# Substitutions in a nanobody designed against a Glycomyces protein

The target is a tail specific protease domain-containing protein from Glycomyces, possibly a single domain of it: MAETEDQLLGEFQRGPAIFTVFQTAKDPNVIRVDCRDNGGGPNPAATFLEGIGEPPYWHGAWNRDRWCPWIVAETRKVVKKPH

The starting design is a 117-residue nanobody: QVQLQESGGGLVQAGGSLRLSCAASGSTSGLGRYGWYRQAPGKQRELVAVIFGGETYYADSVKGRFTISRDNAKNTVYLQMDSLRPEDTAVYYCNARDKEDPFDHYWGQGTQVTVSS

The two are predicted to dock like this:
Amino acid sequence: MAETEDQLLGEFQRGPAIFTVFQTAKDPNVIRVDCRDNGGGPNPAATFLEGIGEPPYWHGAWNRDRWCPWIVAETRKVVKKPH
Amino acid sequence: QVQLQESGGGLVQAGGSLRLSCAASGSTSGLGRYGWYRQAPGKQRELVAVIFGGETYYADSVKGRFTISRDNAKNTVYLQMDSLRPEDTAVYYCNARDKEDPFDHYWGQGTQVTVSS
Repeated sequence: MAETEDQLLGEFQRGPAIFTVFQTAKDPNVIRVDCRDNGGGPNPAATFLEGIGEPPYWHGAWNRDRWCPWIVAETRKVVKKPH
Repeated sequence: QVQLQESGGGLVQAGGSLRLSCAASGSTSGLGRYGWYRQAPGKQRELVAVIFGGETYYADSVKGRFTISRDNAKNTVYLQMDSLRPEDTAVYYCNARDKEDPFDHYWGQGTQVTVSS
């Protein structure tokens, strides 16, 4: 029986940090990005809504720096790929 | 608990203007992201405008014609719609989301906008 879990869409990496992109099962219009590295994780980094260019919600330590345009760009590349 | 009430819809001729209002009541202190959506008969609901973090964002089809704004003191979000076209005819819905939890969100009941040629 298939479970209703978030769907892995892809990953991207910078140095030791791996960002994993999911489409949430709770709401298919919501994209969750977690981050893990050598020291820990996965922990939430960002939550995107399917939208019109607005920034995502940033979580935890990521929120301290306003936003990280690189993470936004890489996440959008992952979301656009066929799945 | 949050309740959203839209108003300001109606019938207007092409080229005209309307201002929609969305009044939020209840436990509104946690809200931080507001949007206007619209749904024409037989079509999927589409996002029109968002105000989040003090910045505004618009669908390409309405840029330059629609303006979203918020009055924090009144807990009210507005959509100023100028240069209206028949294709803007739809039920317009207000959406409000928690500033930290995107799954905590609320919808209004909608207000009809009809643009006649």

The site comprises strand residues of the target (Val30, Arg32, Thr47, Leu49) and loop residues, including Thr24, Lys26, Asp27 and much of the stretch from Glu50 to His59. Numbering is sequential along each chain, not by an antibody scheme. All structures and outcomes are computed, not measured. The starting design is the first running best.

(1) In silico, the affinity of Y57K+R97I declines relative to the running best. Binder Tyr57, in CDR2, lay against target Gly53, Glu54 and Pro55, and CDR3 Arg97 against target Leu49. The variant cannot be placed reliably, so its new contacts are unknown.

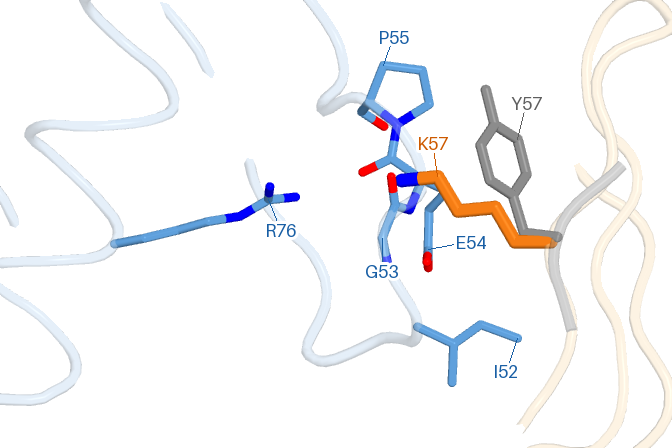
Y57K laid onto the earlier pose near target Ile52 to Pro55, with the old side chain gray, the new one orange and target residues blue. Each close-up shows one of several predicted models, with close polar atoms joined by dashes; the text follows the consensus of the predictions, so the two can differ.

(2) In Y58M+R97K+F103L, predicted recognition of the target is poorer. CDR3 Phe103 covered target Thr24, Lys26, Asp27 and Val30, while CDR2 Tyr58 had no stable contact. Leucine offers less surface and lysine less reach, but the binding mode is too uncertain to implicate either.

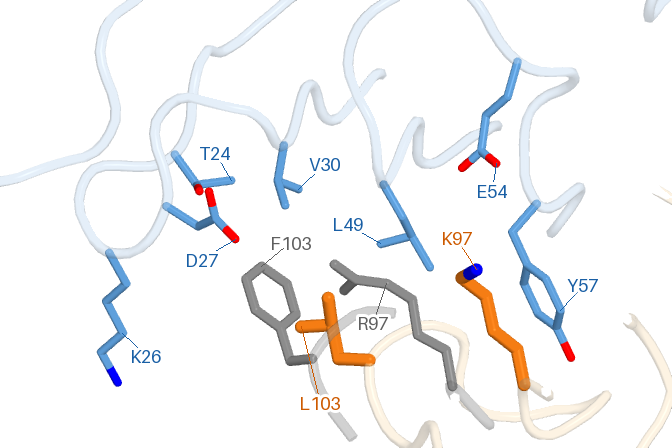
F103L and R97K with target residues including Lys26, Val30 and Leu49.

(3) Y58M+F103Y is predicted to perform worse than the running best. Tyrosine adds a hydroxyl to a ring that lay against target Val30, where burying it could be costly. No dependable pose emerges, and Y58M may also contribute.

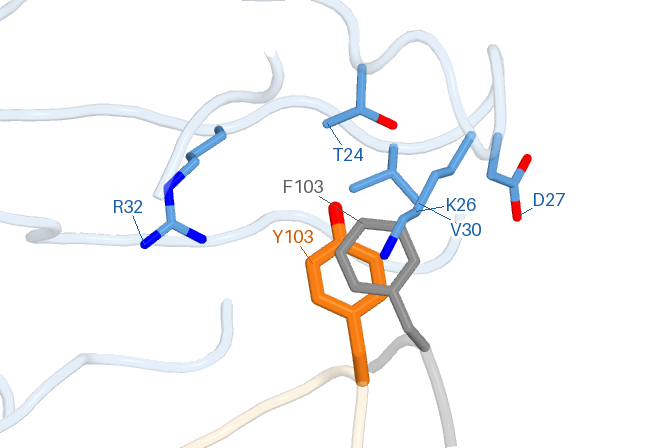
F103Y with target Thr24, Lys26, Asp27, Val30 and Arg32.

(4) Y58S+D98G+P102F compromises predicted affinity and leaves the placement unresolved. In CDR3, Asp98 made a backbone hydrogen bond to target Tyr57, and Pro102 rested on target Thr47 and Tyr57. Adding glycine and removing proline may both loosen the loop.

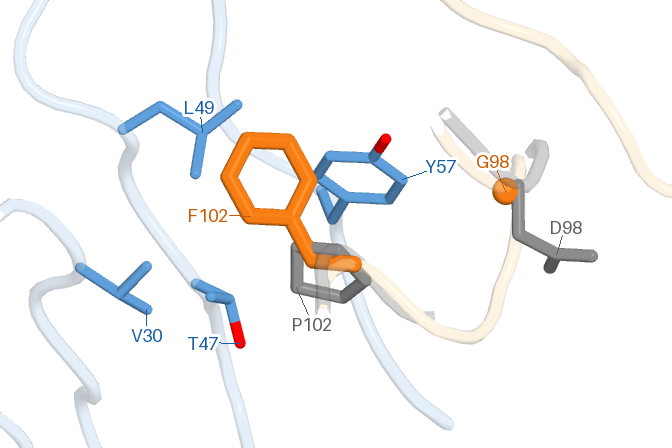
P102F and D98G laid onto the earlier pose near target Thr47, Leu49 and Tyr57.

(5) In D98S+E100Y+F103Y, the modelled interaction is weakened. Binder Glu100 only grazed target Tyr57 and His59, whereas Asp98 and Phe103 made firmer contacts. The latter two are likelier causes, though no reliable structure supports this.

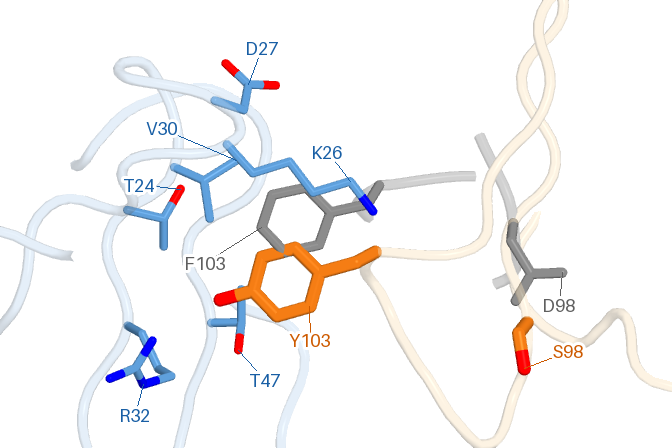
F103Y and D98S with target residues including Lys26, Val30 and Thr47.

(6) The computed affinity of Y57N+Y58F+R97M declines, without a settled pose. Asparagine offers little nonpolar surface to target Gly53 to Pro55. Methionine could still reach target Leu49, but lacks arginine's charge and hydrogen-bonding groups.

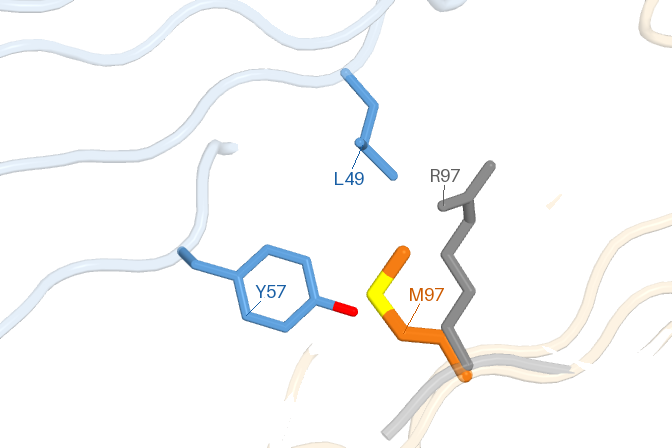
R97M laid onto the earlier pose near target Leu49 and Tyr57.

(7) In R33V+K99R+P102Y, predicted recognition is poorer and the placement unclear. CDR1 Arg33 formed a salt bridge with target Glu54 and lay against target Leu49 and Tyr57. Valine cannot supply that bridge, and tyrosine removes the constraint of binder Pro102; binder Lys99 was peripheral.

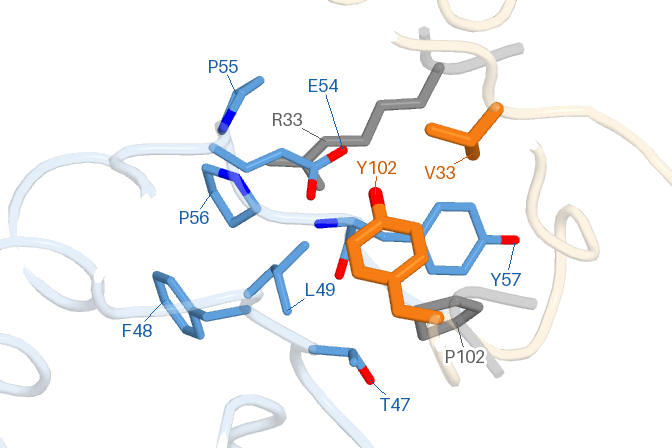
P102Y and R33V with target residues including Thr47, Leu49, Glu54 and Tyr57.

(8) Y57G+Y58F+F103Y is expected to perform worse. Glycine removes the side chain that met target Gly53 to Pro55, and binder position 103 again gains a hydroxyl. With no credible pose, these effects cannot be separated.

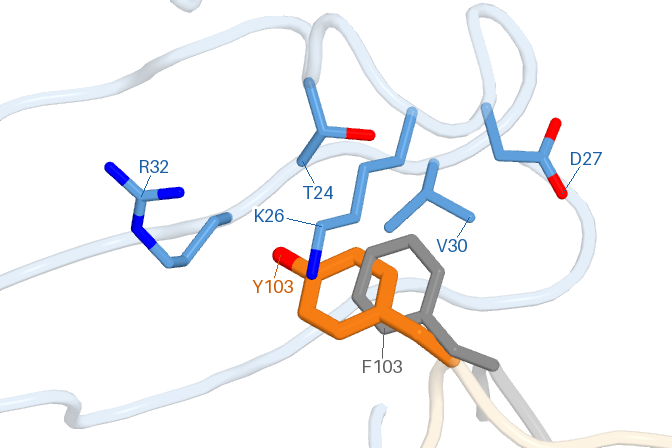
F103Y beside target Thr24, Lys26, Asp27, Val30 and Arg32.

(9) R33M+R97Y+F103L compromises computed affinity, and its geometry is undetermined. Both binder arginines on target Leu49 become neutral. Their replacements could pack there, but methionine cannot form the salt bridge with target Glu54, a plausible cost.

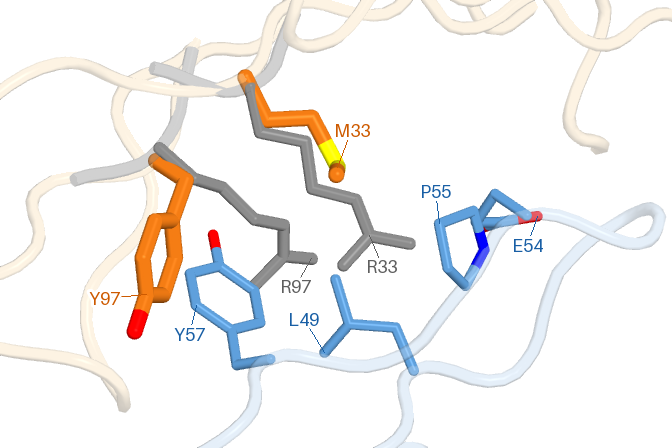
R33M and R97Y laid onto the earlier pose near target Leu49, Glu54 and Tyr57.

(10) In V50S+Y57N+D101Y, the predicted interaction is weakened. Binder Val50 only brushed target Glu54, and binder Asp101 target Tyr57. Lost packing at binder position 57 may matter more, although the new contacts are unresolved. None of the substitutions so far is kept.

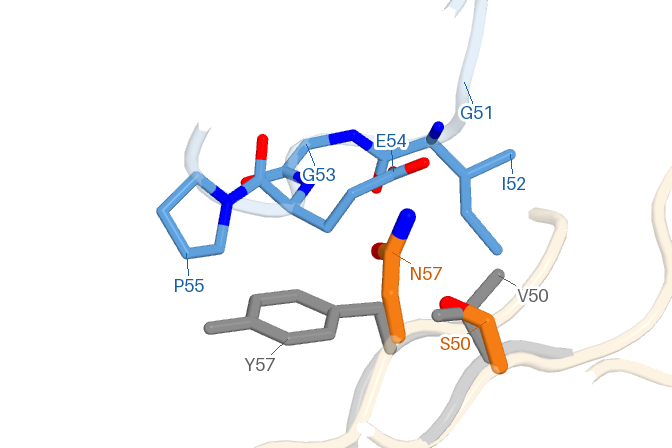
Y57N and V50S laid onto the earlier pose near target Gly51 to Pro55.

(11) In silico, the affinity of F52R+F103I+H105N improves over the running best. CDR2 Phe52 merely packed against target Tyr57. Arg52 keeps that contact, forms a salt bridge with target Glu54 and hydrogen-bonds to the backbone of target Pro55 and Pro56. Binder Ile103 retains only target Thr24 and Lys26, and Asn105 skims target Asp27, where histidine had no stable contact. Elsewhere, binder Val50 gains target Ile52 and Arg97 pairs with target Asp27, while Asp98 loses its hydrogen bond. Arginine's fit to an acidic loop with available carbonyls is a plausible explanation, but is not isolated. All three substitutions are carried forward.

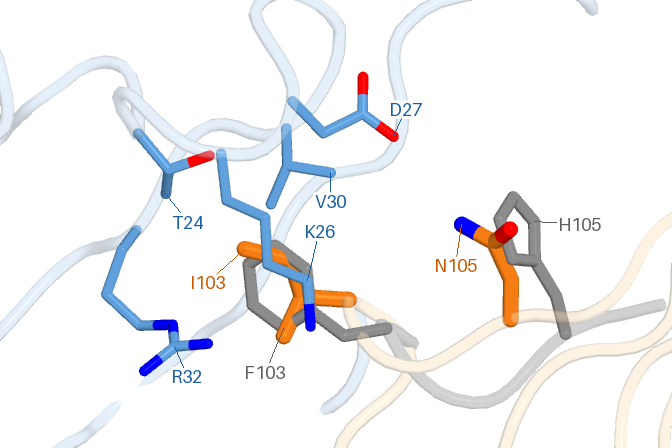
F103I and H105N with target Thr24, Lys26, Asp27, Val30 and Arg32.

(12) In R33K+Y58W+R97K, predicted recognition is far poorer, with no reliable placement. Binder Arg33 and Arg97 paired with target Glu54 and Asp27, respectively. Lysine preserves the charge, so arginine's reach and multiple hydrogen-bond donors may matter. The bulk of tryptophan, where binder Tyr58 grazed target Ile52, is another possible cause.

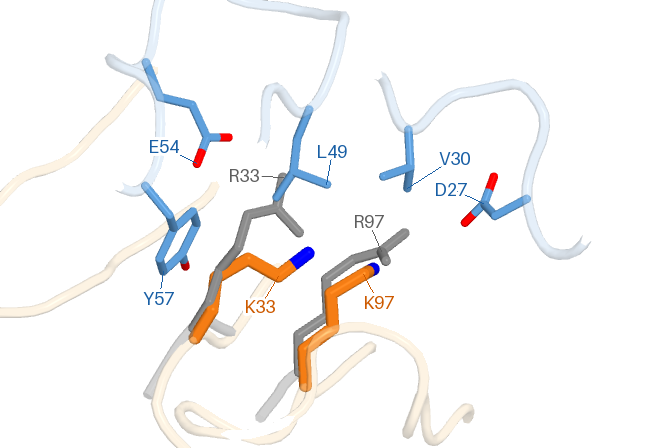
R33K and R97K laid onto the earlier pose near target Asp27, Leu49 and Glu54.

(13) Y57L+D104Y is predicted to perform better. Binder Leu57 keeps target Ile52 and Glu54 but gives up Gly53 and Pro55; an aliphatic side chain plausibly suits the isoleucine. CDR3 Tyr104 only brushes target Lys26, with which aspartate formed a salt bridge, while binder Ile103 gains target Val30. These contacts do not readily explain the gain. Both substitutions join the running best.

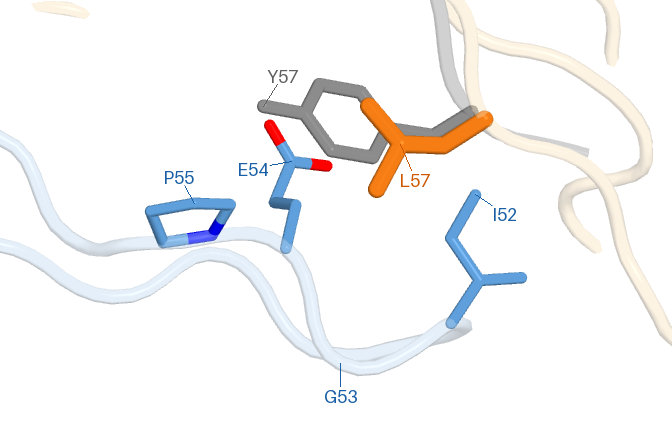
Y57L with target Ile52, Gly53, Glu54 and Pro55.

(14) R33L+R97L+D101G severely compromises predicted affinity, leaving no trustworthy pose. These binder positions formed salt bridges with target Glu54, Asp27 and Arg32, respectively. Leucines could still cover target Leu49, but none of the replacements is charged, which probably accounts for the loss.

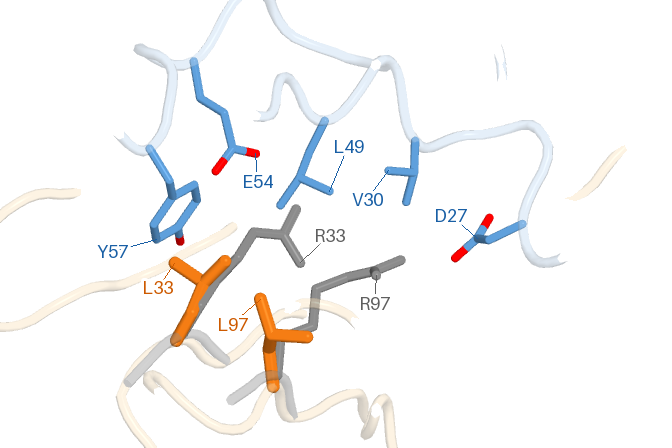
R97L and R33L laid onto the earlier pose near target Asp27, Leu49 and Glu54.

(15) In E55R+K99R, the modelled interaction is essentially preserved. CDR2 position 55 has no stable contact with either residue, and binder Arg99 grazes target Tyr57 as lysine did. Even a charge reversal seems tolerated at this margin. The running best is unchanged.

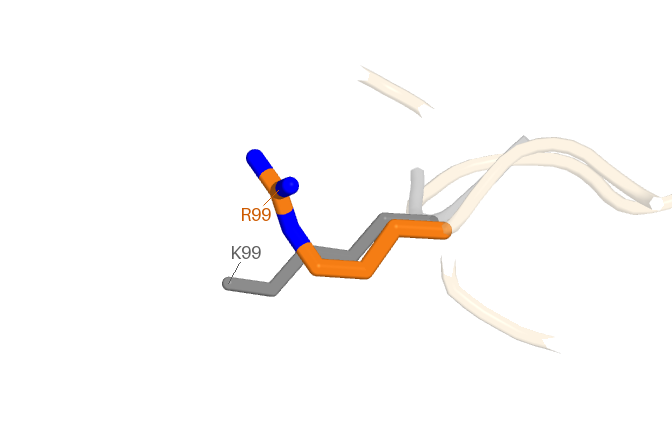
K99R, with no target residue close enough to be drawn.

(16) The computed affinity of R52Y+R97M falls sharply, and the pose becomes uncertain. Tyrosine cannot reproduce binder Arg52's salt bridge with target Glu54 and is unlikely to match its backbone hydrogen bonds. Methionine likewise forfeits the pairing with target Asp27. Either loss could be responsible.

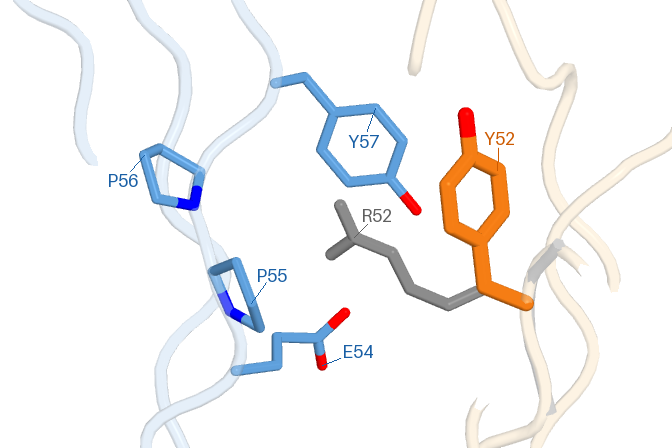
R52Y laid onto the earlier pose near target Glu54 to Tyr57.

(17) In L31I+G53D+E100Y, predicted recognition is improved. Binder positions 31 (CDR1) and 53 (CDR2) make no stable contact before or after, and Tyr100 only skims target Tyr57 and His59, where glutamate skimmed His59. The contacts do not explain this result, which may reflect loop conformation. All three substitutions are retained.

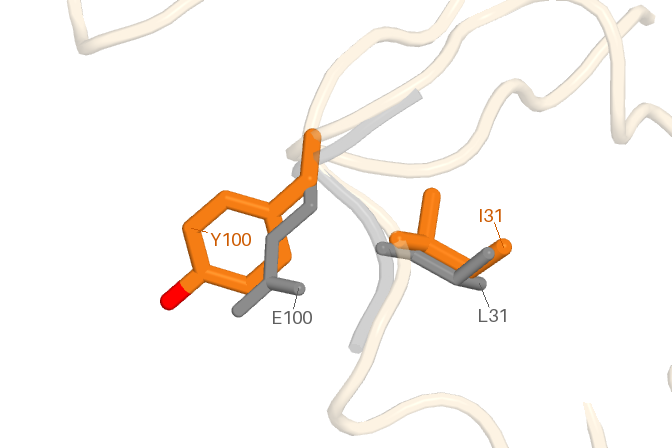
E100Y and L31I, with no target residue close enough to be drawn.

The best design overall carries L31I+F52R+G53D+Y57L+E100Y+F103I+D104Y+H105N. It is predicted to be far better than the start, although its modelled interface is only moderately confident.

Its sequence is: QVQLQESGGGLVQAGGSLRLSCAASGSTSGIGRYGWYRQAPGKQRELVAVIRDGETLYADSVKGRFTISRDNAKNTVYLQMDSLRPEDTAVYYCNARDKYDPIYNYWGQGTQVTVSS

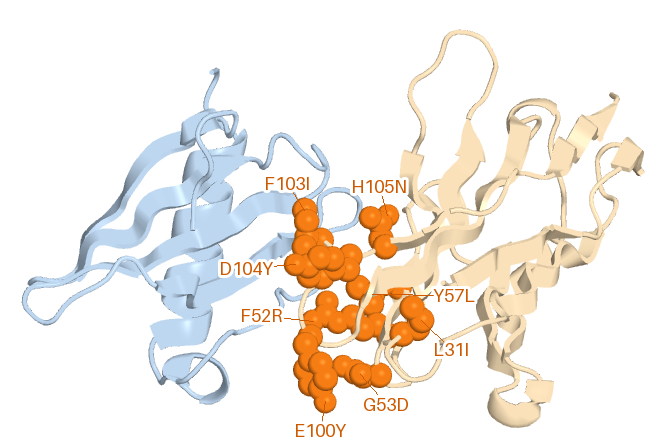
The final complex, with the target pale blue, the binder pale orange and side chains that differ from the start as orange spheres.

The predictions favor a binder that combines charge pairing with compact nonpolar packing. Binder Arg33 and Arg52 engage target Glu54, with Arg52 also bonding to the backbone of target Pro55 and Pro56. Binder Arg97 pairs with target Asp27, and binder Asp101 with target Arg32. Target Ile52 is met by aliphatic side chains, namely framework Leu47 and CDR2 Val50 and Leu57. Binder Pro102 covers target Thr47, Leu49 and Tyr57, and binder Ile103 covers target Thr24, Lys26 and Val30.

The predictions disfavor replacing any of the three binder arginines, even with lysine at 33 and 97. Variants with lysine, asparagine or glycine at binder position 57, an aromatic residue at 102, leucine or tyrosine at 103, or any change at 58 or 98 also fare worse. Because every variant combines substitutions, these preferences remain inferences rather than isolated effects.